# Shaping a minibinder against MazG

The starting design is a 63-residue minibinder with two helices that lie against MazG, a nucleotide pyrophosphohydrolase from the Terrabacteria group.

Target: MPDHSAAVRAFHEAIGMELPDTPQLPSLAVQALRQTLLQEEYTELQAAVNAGDLVAIAQEAADLLYVTYGLCLTYGIDLNPVFAEVHRANLAKTTGPRRADGKQLKPADWQPPDVASVLAQQAPPFRDA

Starting binder: SESYNERKRKRALKSLEEFVEEFFKKLEELKDSGELSEEEVEEAKKEMEDLLGYALLYIMFMF

This is the structural model for those sequences.
């Protein structure tokens, strides 16, 4: 399976965009620009859905995913392990009991996603001075 | 098709242009209110101008 974070990183490096080494907030200018790019791709996907254009829907969904990975990279985030932790928590919710009225309950030992720990593991290794 | 992708690029470029106008307008408002100094506004404008070079490449290659 392709590594989406690595693929999107290679593209940003190819066009010369500087990317942080560790999770951090970039400048307000970068934050604003990335939000605009994200909104444009969402708007394109929405228009494709409204047109009923399956090929365009698939393309715009991939582009929205691409720009989402790009946003995370400008924040120094490797999204792959974050997605995996969110997926673990989501899937675990479905294993709980059902109440007599049919409501799906999460299991008693369910844990929410620990994204803070995932991001902490993305710090650069220590080096001797 | 080429026609679809060409129209998408034109929309994205127009959206980027509108974003830049609003961003600079917001910086001037923050300067007028005293929330940002003149030096901070000029620094933010210069940074956005540099970022726009990458954004144009992004749109031309992604869209």
């Amino acid at each position: 399976m392709p590594d989406h974070s690595a693929a999107v990183r290679a593209f940003h490096e190819a066009i010369g965009m500087e990317l942080p080494d560790t999770p951090q907030l970039p400048s307000l200018a970068v934050q604003a620009l990335r939000q605009t790019l994200l909104q444009e791709e969402y708007t394109e996907l929405q228009a494709a859905v409204n047109a009923g254009d399956l090929v365009a829907i698939a393309q715009e969904a991939a582009d929205l995913l691409y720009v989402t990975y790009g946003l995370c990279l400008t924040y120094g985030i490797d999204l792959n392990p974050v997605f995996a932790e969110v997926h673990r928590a989501n899937l675990a919710k479905t294993t709980g009991p059902r109440r007599a009225d049919g409501k799906q309950l999460k299991p008693a030992d369910w844990q929410p996603p620990d994204v803070a720990s995932v991001l902490a593991q993305q710090a650069p290794p220590f080096r001797d001075a | 098709s080429e026609s679809y992708n060409e129209r998408k690029r034109k929309r994205a470029l127009k959206s980027l242009e509108e974003f830049v106008e609003e961003f600079f307008k917001k910086l001037e408002e923050l300067k007028d209110s005293g929330e940002l100094s003149e030096e901070e506004v000029e620094e933010a404008k210069k940074e956005m101008e540099d970022l726009l070079g990458y954004a144009l490449l992004y749109i031309m290659f992604m869209f």

The first helix begins against acidic target residues, including Glu40, Glu41, Glu44, Glu60 and Asp63. The second runs along a largely nonpolar surface, from target Ala29 and Leu33 to Ile15 and Phe11.

All structures and outcomes here come from computer predictions evaluated at the interface, not from measurements. Each variant is compared with the baseline, the leading design at that point, and replacements are always in the binder.

## 1. Position 12

Q: Ala12 rests against target Glu40. What does changing Ala12 to Lys do?

A: The variant is expected to be a stronger binder and becomes the baseline. Lys12 forms salt bridges with target Glu40 and Glu41, probably supplying a charge this acidic patch favors.

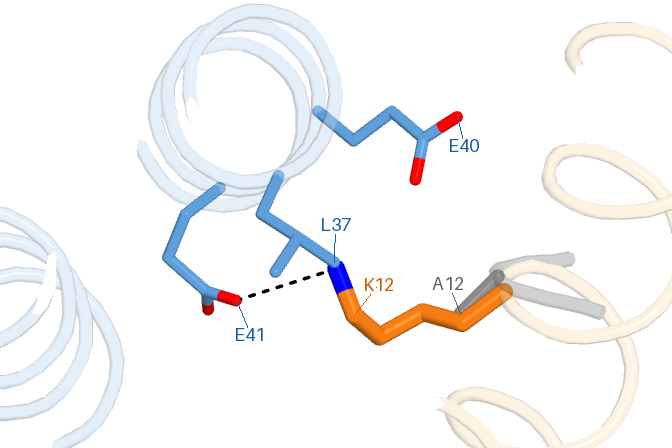
Ala12 to Lys beside target Leu37, Glu40 and Glu41, with the old side chain gray, the new one orange and target residues blue. These views use one predicted model apiece and draw its polar contacts as dashes; the text follows the consensus of the predictions, so the two can differ.

## 2. Positions 44 and 47

Q: Ala44 grazes target Ala29, while Glu47 contacts it and hydrogen-bonds to target Ser27. How do Ala44 to Glu and Glu47 to Asn fare?

A: The pair ranks higher and is carried forward. Asn47 makes little contact, but binder Glu44 hydrogen-bonds to the backbone of target Leu28 and Ala29. Those bonds may outweigh the lost one, though neither replacement is tested alone.

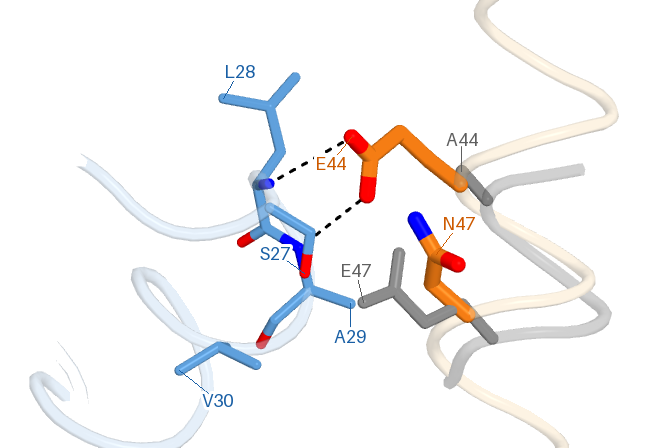
Ala44 to Glu and Glu47 to Asn, with target Ser27, Leu28 and Ala29.

## 3. Positions 12, 51 and 57

Q: Lys12 holds its salt bridges, Leu51 meets target Ala29, Val30 and Leu33, and Leu57 meets target Ile15. What about Lys12 to Ile, Leu51 to Trp and Leu57 to Phe?

A: The combination is predicted to be very damaging. Trp51 reaches target Met17 and Thr74 but leaves Ala29, and Phe57 stays on target Ile15. Ile12 cannot form salt bridges, a likely part of the cost.

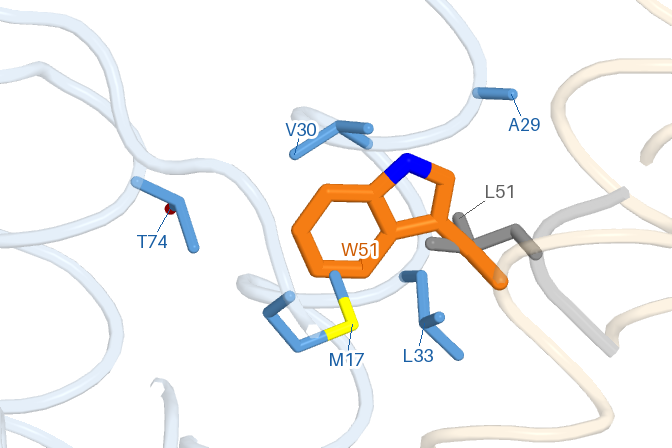
Leu51 to Trp among target Met17, Ala29, Val30, Leu33 and Thr74.

## 4. Positions 26, 43 and 58

Q: Lys26 and Glu43 make no lasting target contact. Tyr58 touches target Phe11, His12, Ile15, Leu37 and Val67 and hydrogen-bonds to Arg34. What follows from Lys26 to Trp, Glu43 to Gln and Tyr58 to Met?

A: This variant ranks higher and is the new baseline. Trp26 brushes target Leu28, Gln43 stays clear, and Met58 keeps only target Phe11 and Leu37. The thinner contacts do not explain the gain.

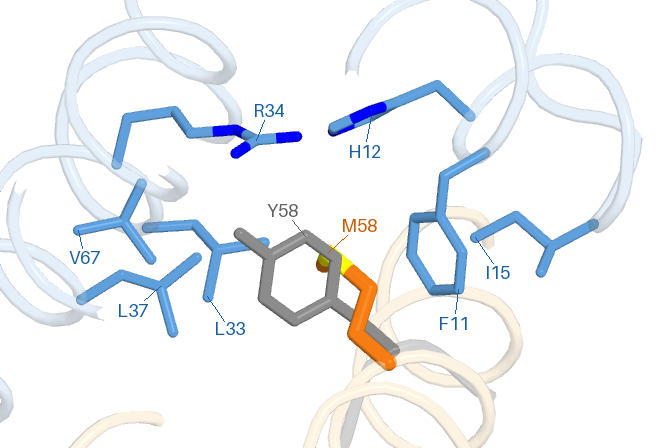
Tyr58 to Met among target Phe11, His12, Ile15, Arg34 and Leu37.

## 5. Position 54

Q: Tyr54 lies along target Ile15, Gly16 and Met17, hydrogen-bonding to the Gly16 backbone. How does Tyr54 to Lys compare?

A: It ranks about level, so the baseline stands. Lys54 preserves the hydrogen bond and touches target Gly16 and Met17, which may be enough.

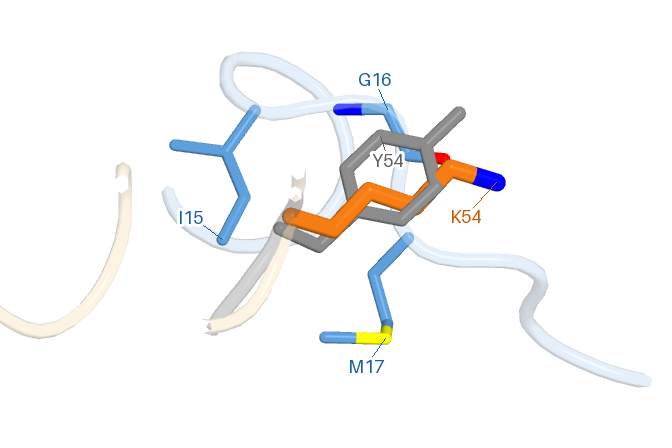
Tyr54 to Lys beside target Ile15, Gly16 and Met17.

## 6. Positions 16 and 26

Q: Leu16 only skims target Leu33, and Trp26 target Leu28. What comes of Leu16 to Asn with Trp26 to Phe?

A: A weaker binder is expected. Asn16 grazes target Glu40, and Phe26 loses contact. Such faint contacts explain little, although asparagine might destabilize the helix.

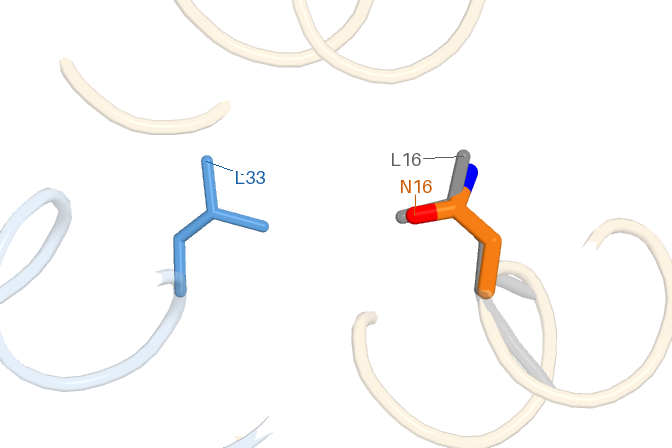
Leu16 to Asn near target Leu33.

## 7. Position 8

Q: Lys8 forms salt bridges with target Glu41, Glu60 and Asp63 and leans on target Glu44. What happens with Lys8 to Arg?

A: The variant ranks lower. The salt bridges survive, but contact with target Glu44 goes, and binder Tyr4 leaves target Gln59. Arginine's broader tip may fit less well.

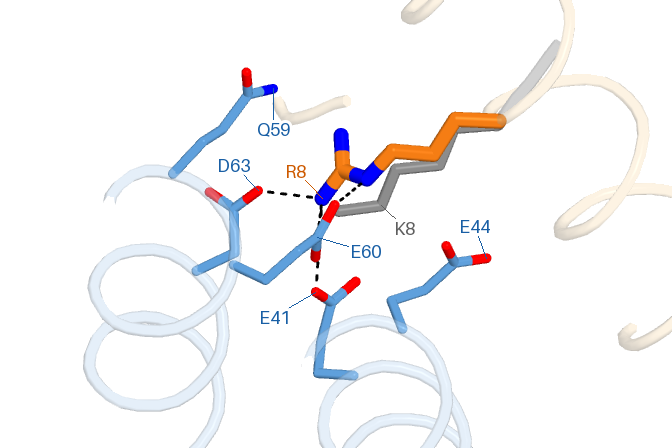
Lys8 to Arg among target Glu41, Glu44, Glu60 and Asp63.

## 8. Positions 44 and 54

Q: Binder Glu44 bonds to the target backbone at Leu28 and Ala29, and Tyr54 at Gly16. How do Glu44 to Gly and Tyr54 to Leu fare?

A: Together they are predicted to be damaging, and are dropped. Leu54 still touches target Gly16 and Met17, but neither new residue maintains the hydrogen bonds, the probable cause.

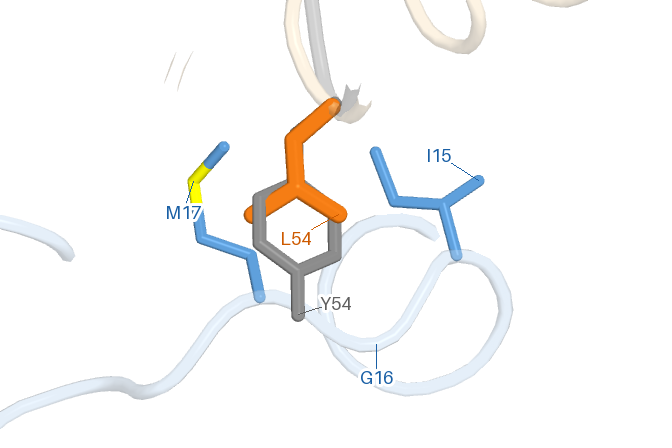
Tyr54 to Leu beside target Ile15, Gly16 and Met17.

## 9. Positions 8, 19 and 44

Q: Lys8 sits in the acidic patch, Phe19 covers target Ala32, Leu33 and Thr36, and binder Glu44 meets target Ser27 to Ala29. What about Lys8 to Asn, Phe19 to Gln and Glu44 to Gln?

A: The result is expected to be a much weaker binder. Gln44 keeps the backbone bonds, but Asn8 has no salt bridges and Gln19 retains only target Thr36. Lost charge and nonpolar contact probably both matter.

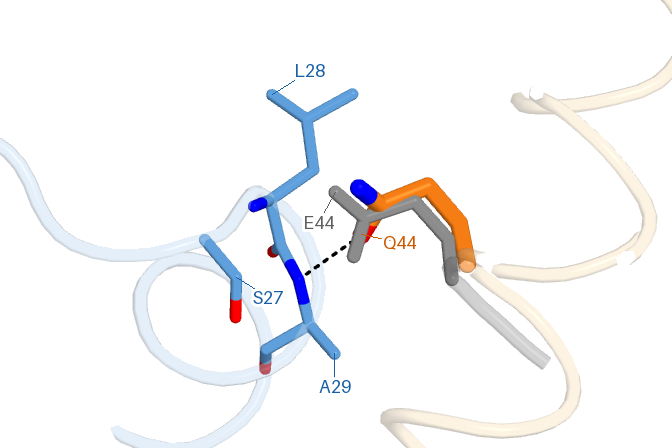
Glu44 to Gln beside target Ser27, Leu28 and Ala29.

## 10. Positions 44 and 51

Q: Binder Glu44 bonds to the target backbone, and Leu51 covers target Ala29, Val30 and Leu33. Where do Glu44 to Gln and Leu51 to Glu rank?

A: They rank far lower. Gln44 again keeps those bonds, while Glu51 touches only target Val30. A charge on this nonpolar patch is the likelier cause.

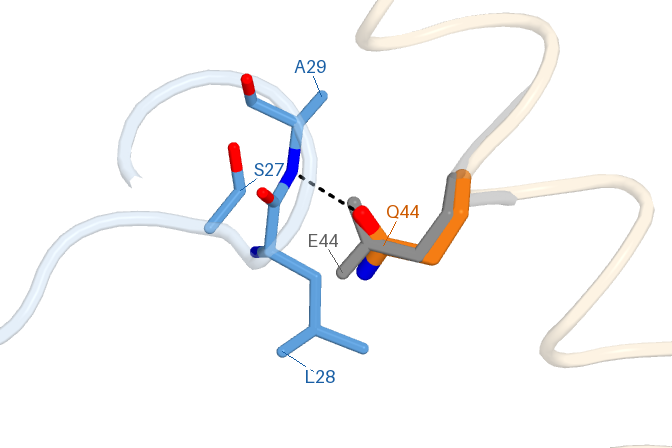
Glu44 to Gln with target Ser27, Leu28 and Ala29.

## 11. Position 63

Q: Phe63, the binder's last residue, touches target Glu41 and Asp63. What does Phe63 to Tyr do?

A: It is predicted to be tolerated, and is not adopted. Tyr63 hydrogen-bonds to target Glu41 but leaves Asp63, perhaps an even trade.

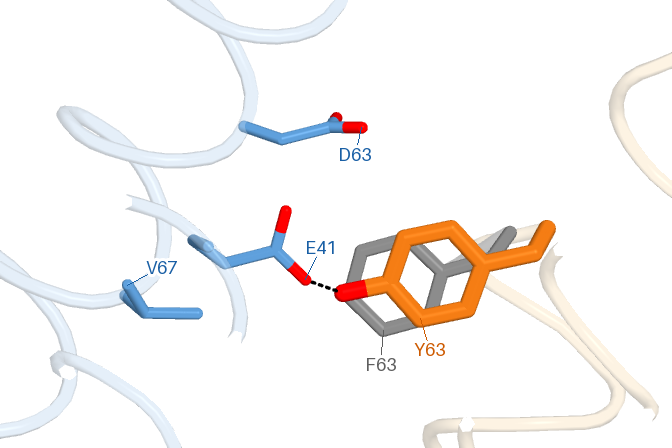
Phe63 to Tyr near target Glu41, Asp63 and Val67.

## 12. Position 57

Q: Leu57 rests on target Ile15. How does Leu57 to Arg compare?

A: The ranking hardly moves, and Leu57 stays. Arg57 keeps the contact and hydrogen-bonds to the backbone of target Ile15, a gain that the cost of shedding water may cancel.

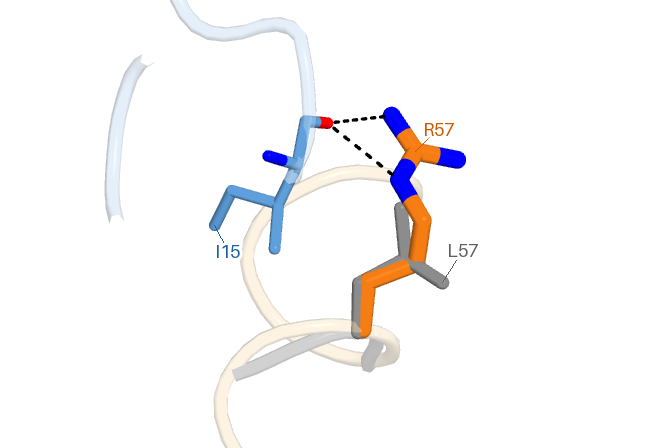
Leu57 to Arg beside target Ile15.

## 13. Positions 11, 19 and 30

Q: Arg11 pairs with target Glu44, Phe19 covers target Ala32, Leu33 and Thr36, and Leu30 grazes target Leu28. What follows from Arg11 to Lys, Phe19 to Tyr and Leu30 to Phe?

A: The set is predicted to be highly damaging. Lys11 keeps the salt bridge, Phe30 loses contact, and Tyr19 holds only target Thr36. As with glutamine, a polar group at position 19 may suit this surface poorly.

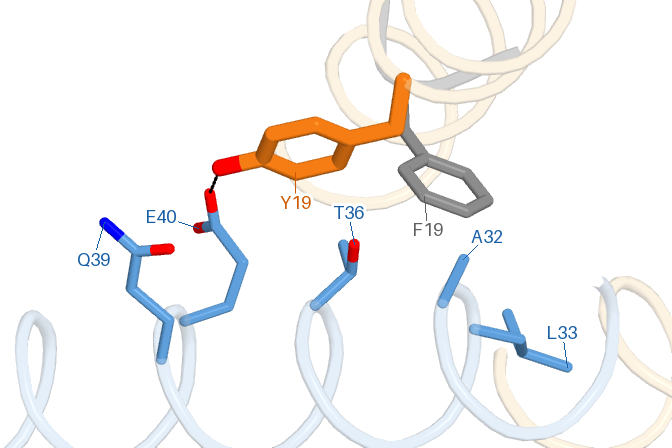
Phe19 to Tyr near target Ala32, Leu33 and Thr36.

## 14. Positions 51, 55 and 58

Q: Leu51 and Ala55 both meet target Leu33, and Met58 meets target Phe11 and Leu37. What about Leu51 to Val, Ala55 to Tyr and Met58 to Asp?

A: A far weaker binder is expected. Val51 loses target Ala29, Tyr55 extends to target Leu37, and Asp58 disengages. Crowding at 55 and charge at 58 could both contribute.

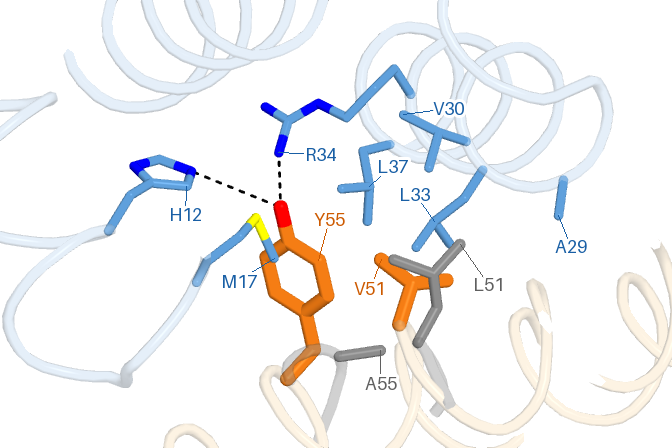
Leu51 to Val and Ala55 to Tyr near target Ala29, Val30, Leu33 and Leu37.

## 15. Positions 26 and 48

Q: Trp26 brushes target Leu28, and Met48 lies against target Ala29. How do Trp26 to Phe and Met48 to Lys fare?

A: The pair ranks much lower. Phe26 loses contact, and Lys48 scarcely reaches target Ala29. Charge at 48 may be costly, but Phe26 also appeared in variant 6, so either could be responsible.

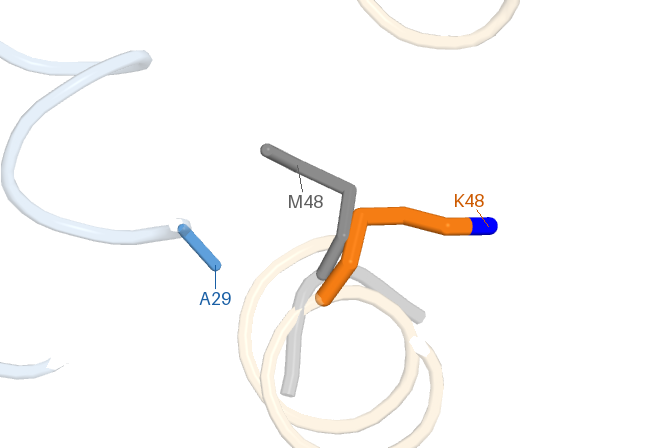
Met48 to Lys beside target Ala29.

## 16. Positions 41, 48 and 54

Q: Val41 has no lasting target contact, Met48 meets target Ala29, and Tyr54 bonds to target Gly16. What comes of Val41 to Ala, Met48 to Leu and Tyr54 to Lys?

A: These are predicted to be tolerated, leaving the baseline unchanged. Ala41 stays clear and Lys54 keeps the bond. Leu48 only grazes target Ala29, suggesting that nonpolar character matters more there than close contact.

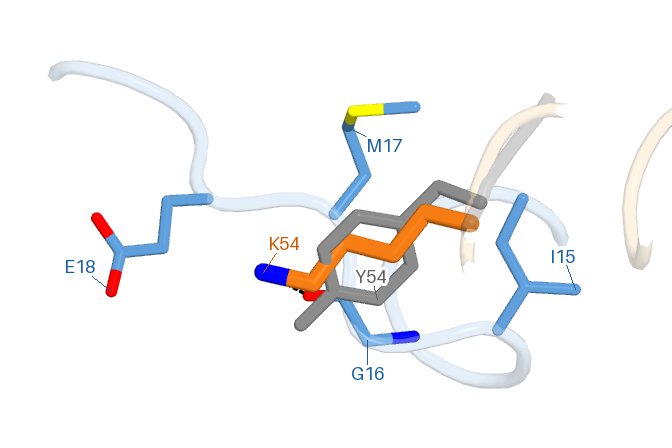
Tyr54 to Lys near target Ile15, Gly16, Met17 and Glu18.

## 17. Position 40

Q: Binder Glu40 makes no persistent target contact. What does Glu40 to Gln do?

A: It ranks about the same and is not kept. Gln40 also stays off the target, which probably explains this.

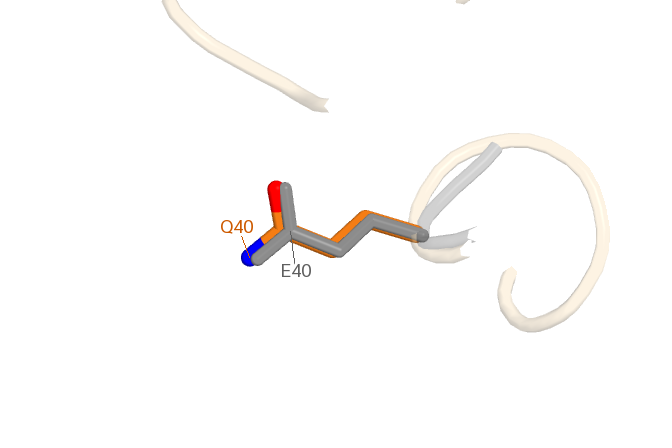
Glu40 to Gln, with no target residue close enough to draw.

## 18. Position 61

Q: Phe61 lies against target Phe11. How does Phe61 to Leu compare?

A: Predicted binding is essentially unchanged, and Phe61 remains. Leu61 still meets target Phe11, so a ring seems unnecessary.

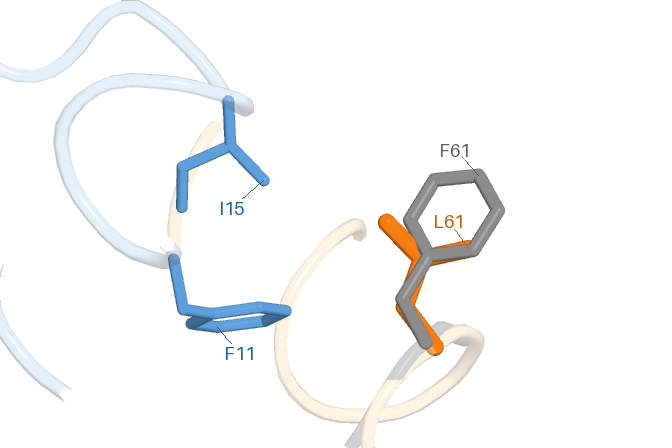
Phe61 to Leu near target Phe11 and Ile15.

## The resulting design

Variant 4 is the best overall, ranking far higher than the start with a confidently predicted interface. It carries Ala12 to Lys, Lys26 to Trp, Glu43 to Gln, Ala44 to Glu, Glu47 to Asn and Tyr58 to Met.

Final binder: SESYNERKRKRKLKSLEEFVEEFFKWLEELKDSGELSEEEVEQEKKNMEDLLGYALLMIMFMF

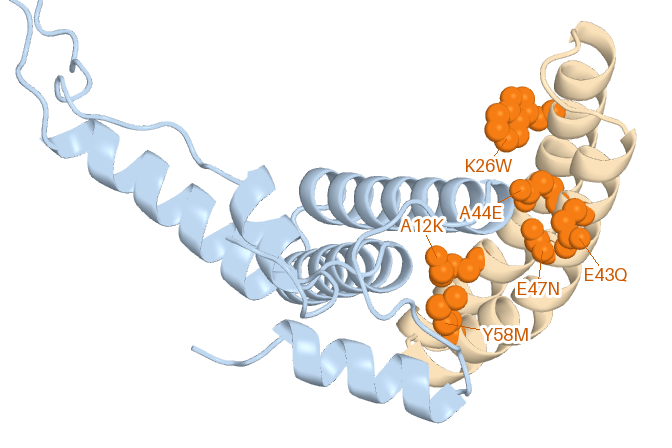
The final complex, with the target pale blue, the binder pale orange and side chains that differ from the start as orange spheres.

## What this target wants

The predictions favor positive charge facing the target's acidic patch, especially lysine at binder positions 8 and 12. They favor nonpolar side chains along its hydrophobic surface: Phe19, Leu51, Met58, and methionine or leucine at 48. Side chains at 44 and 54 that hydrogen-bond to the target backbone also appear useful, while 40, 57, 61 and 63 accept the alternatives tried.

The predictions disfavor arginine at 8. With less certainty, because these replacements came in combinations, they also argue against uncharged residues at 8 or 12, polar groups at 19, charges at 48, 51 or 58, bulky rings at 51 or 55, and phenylalanine at 26.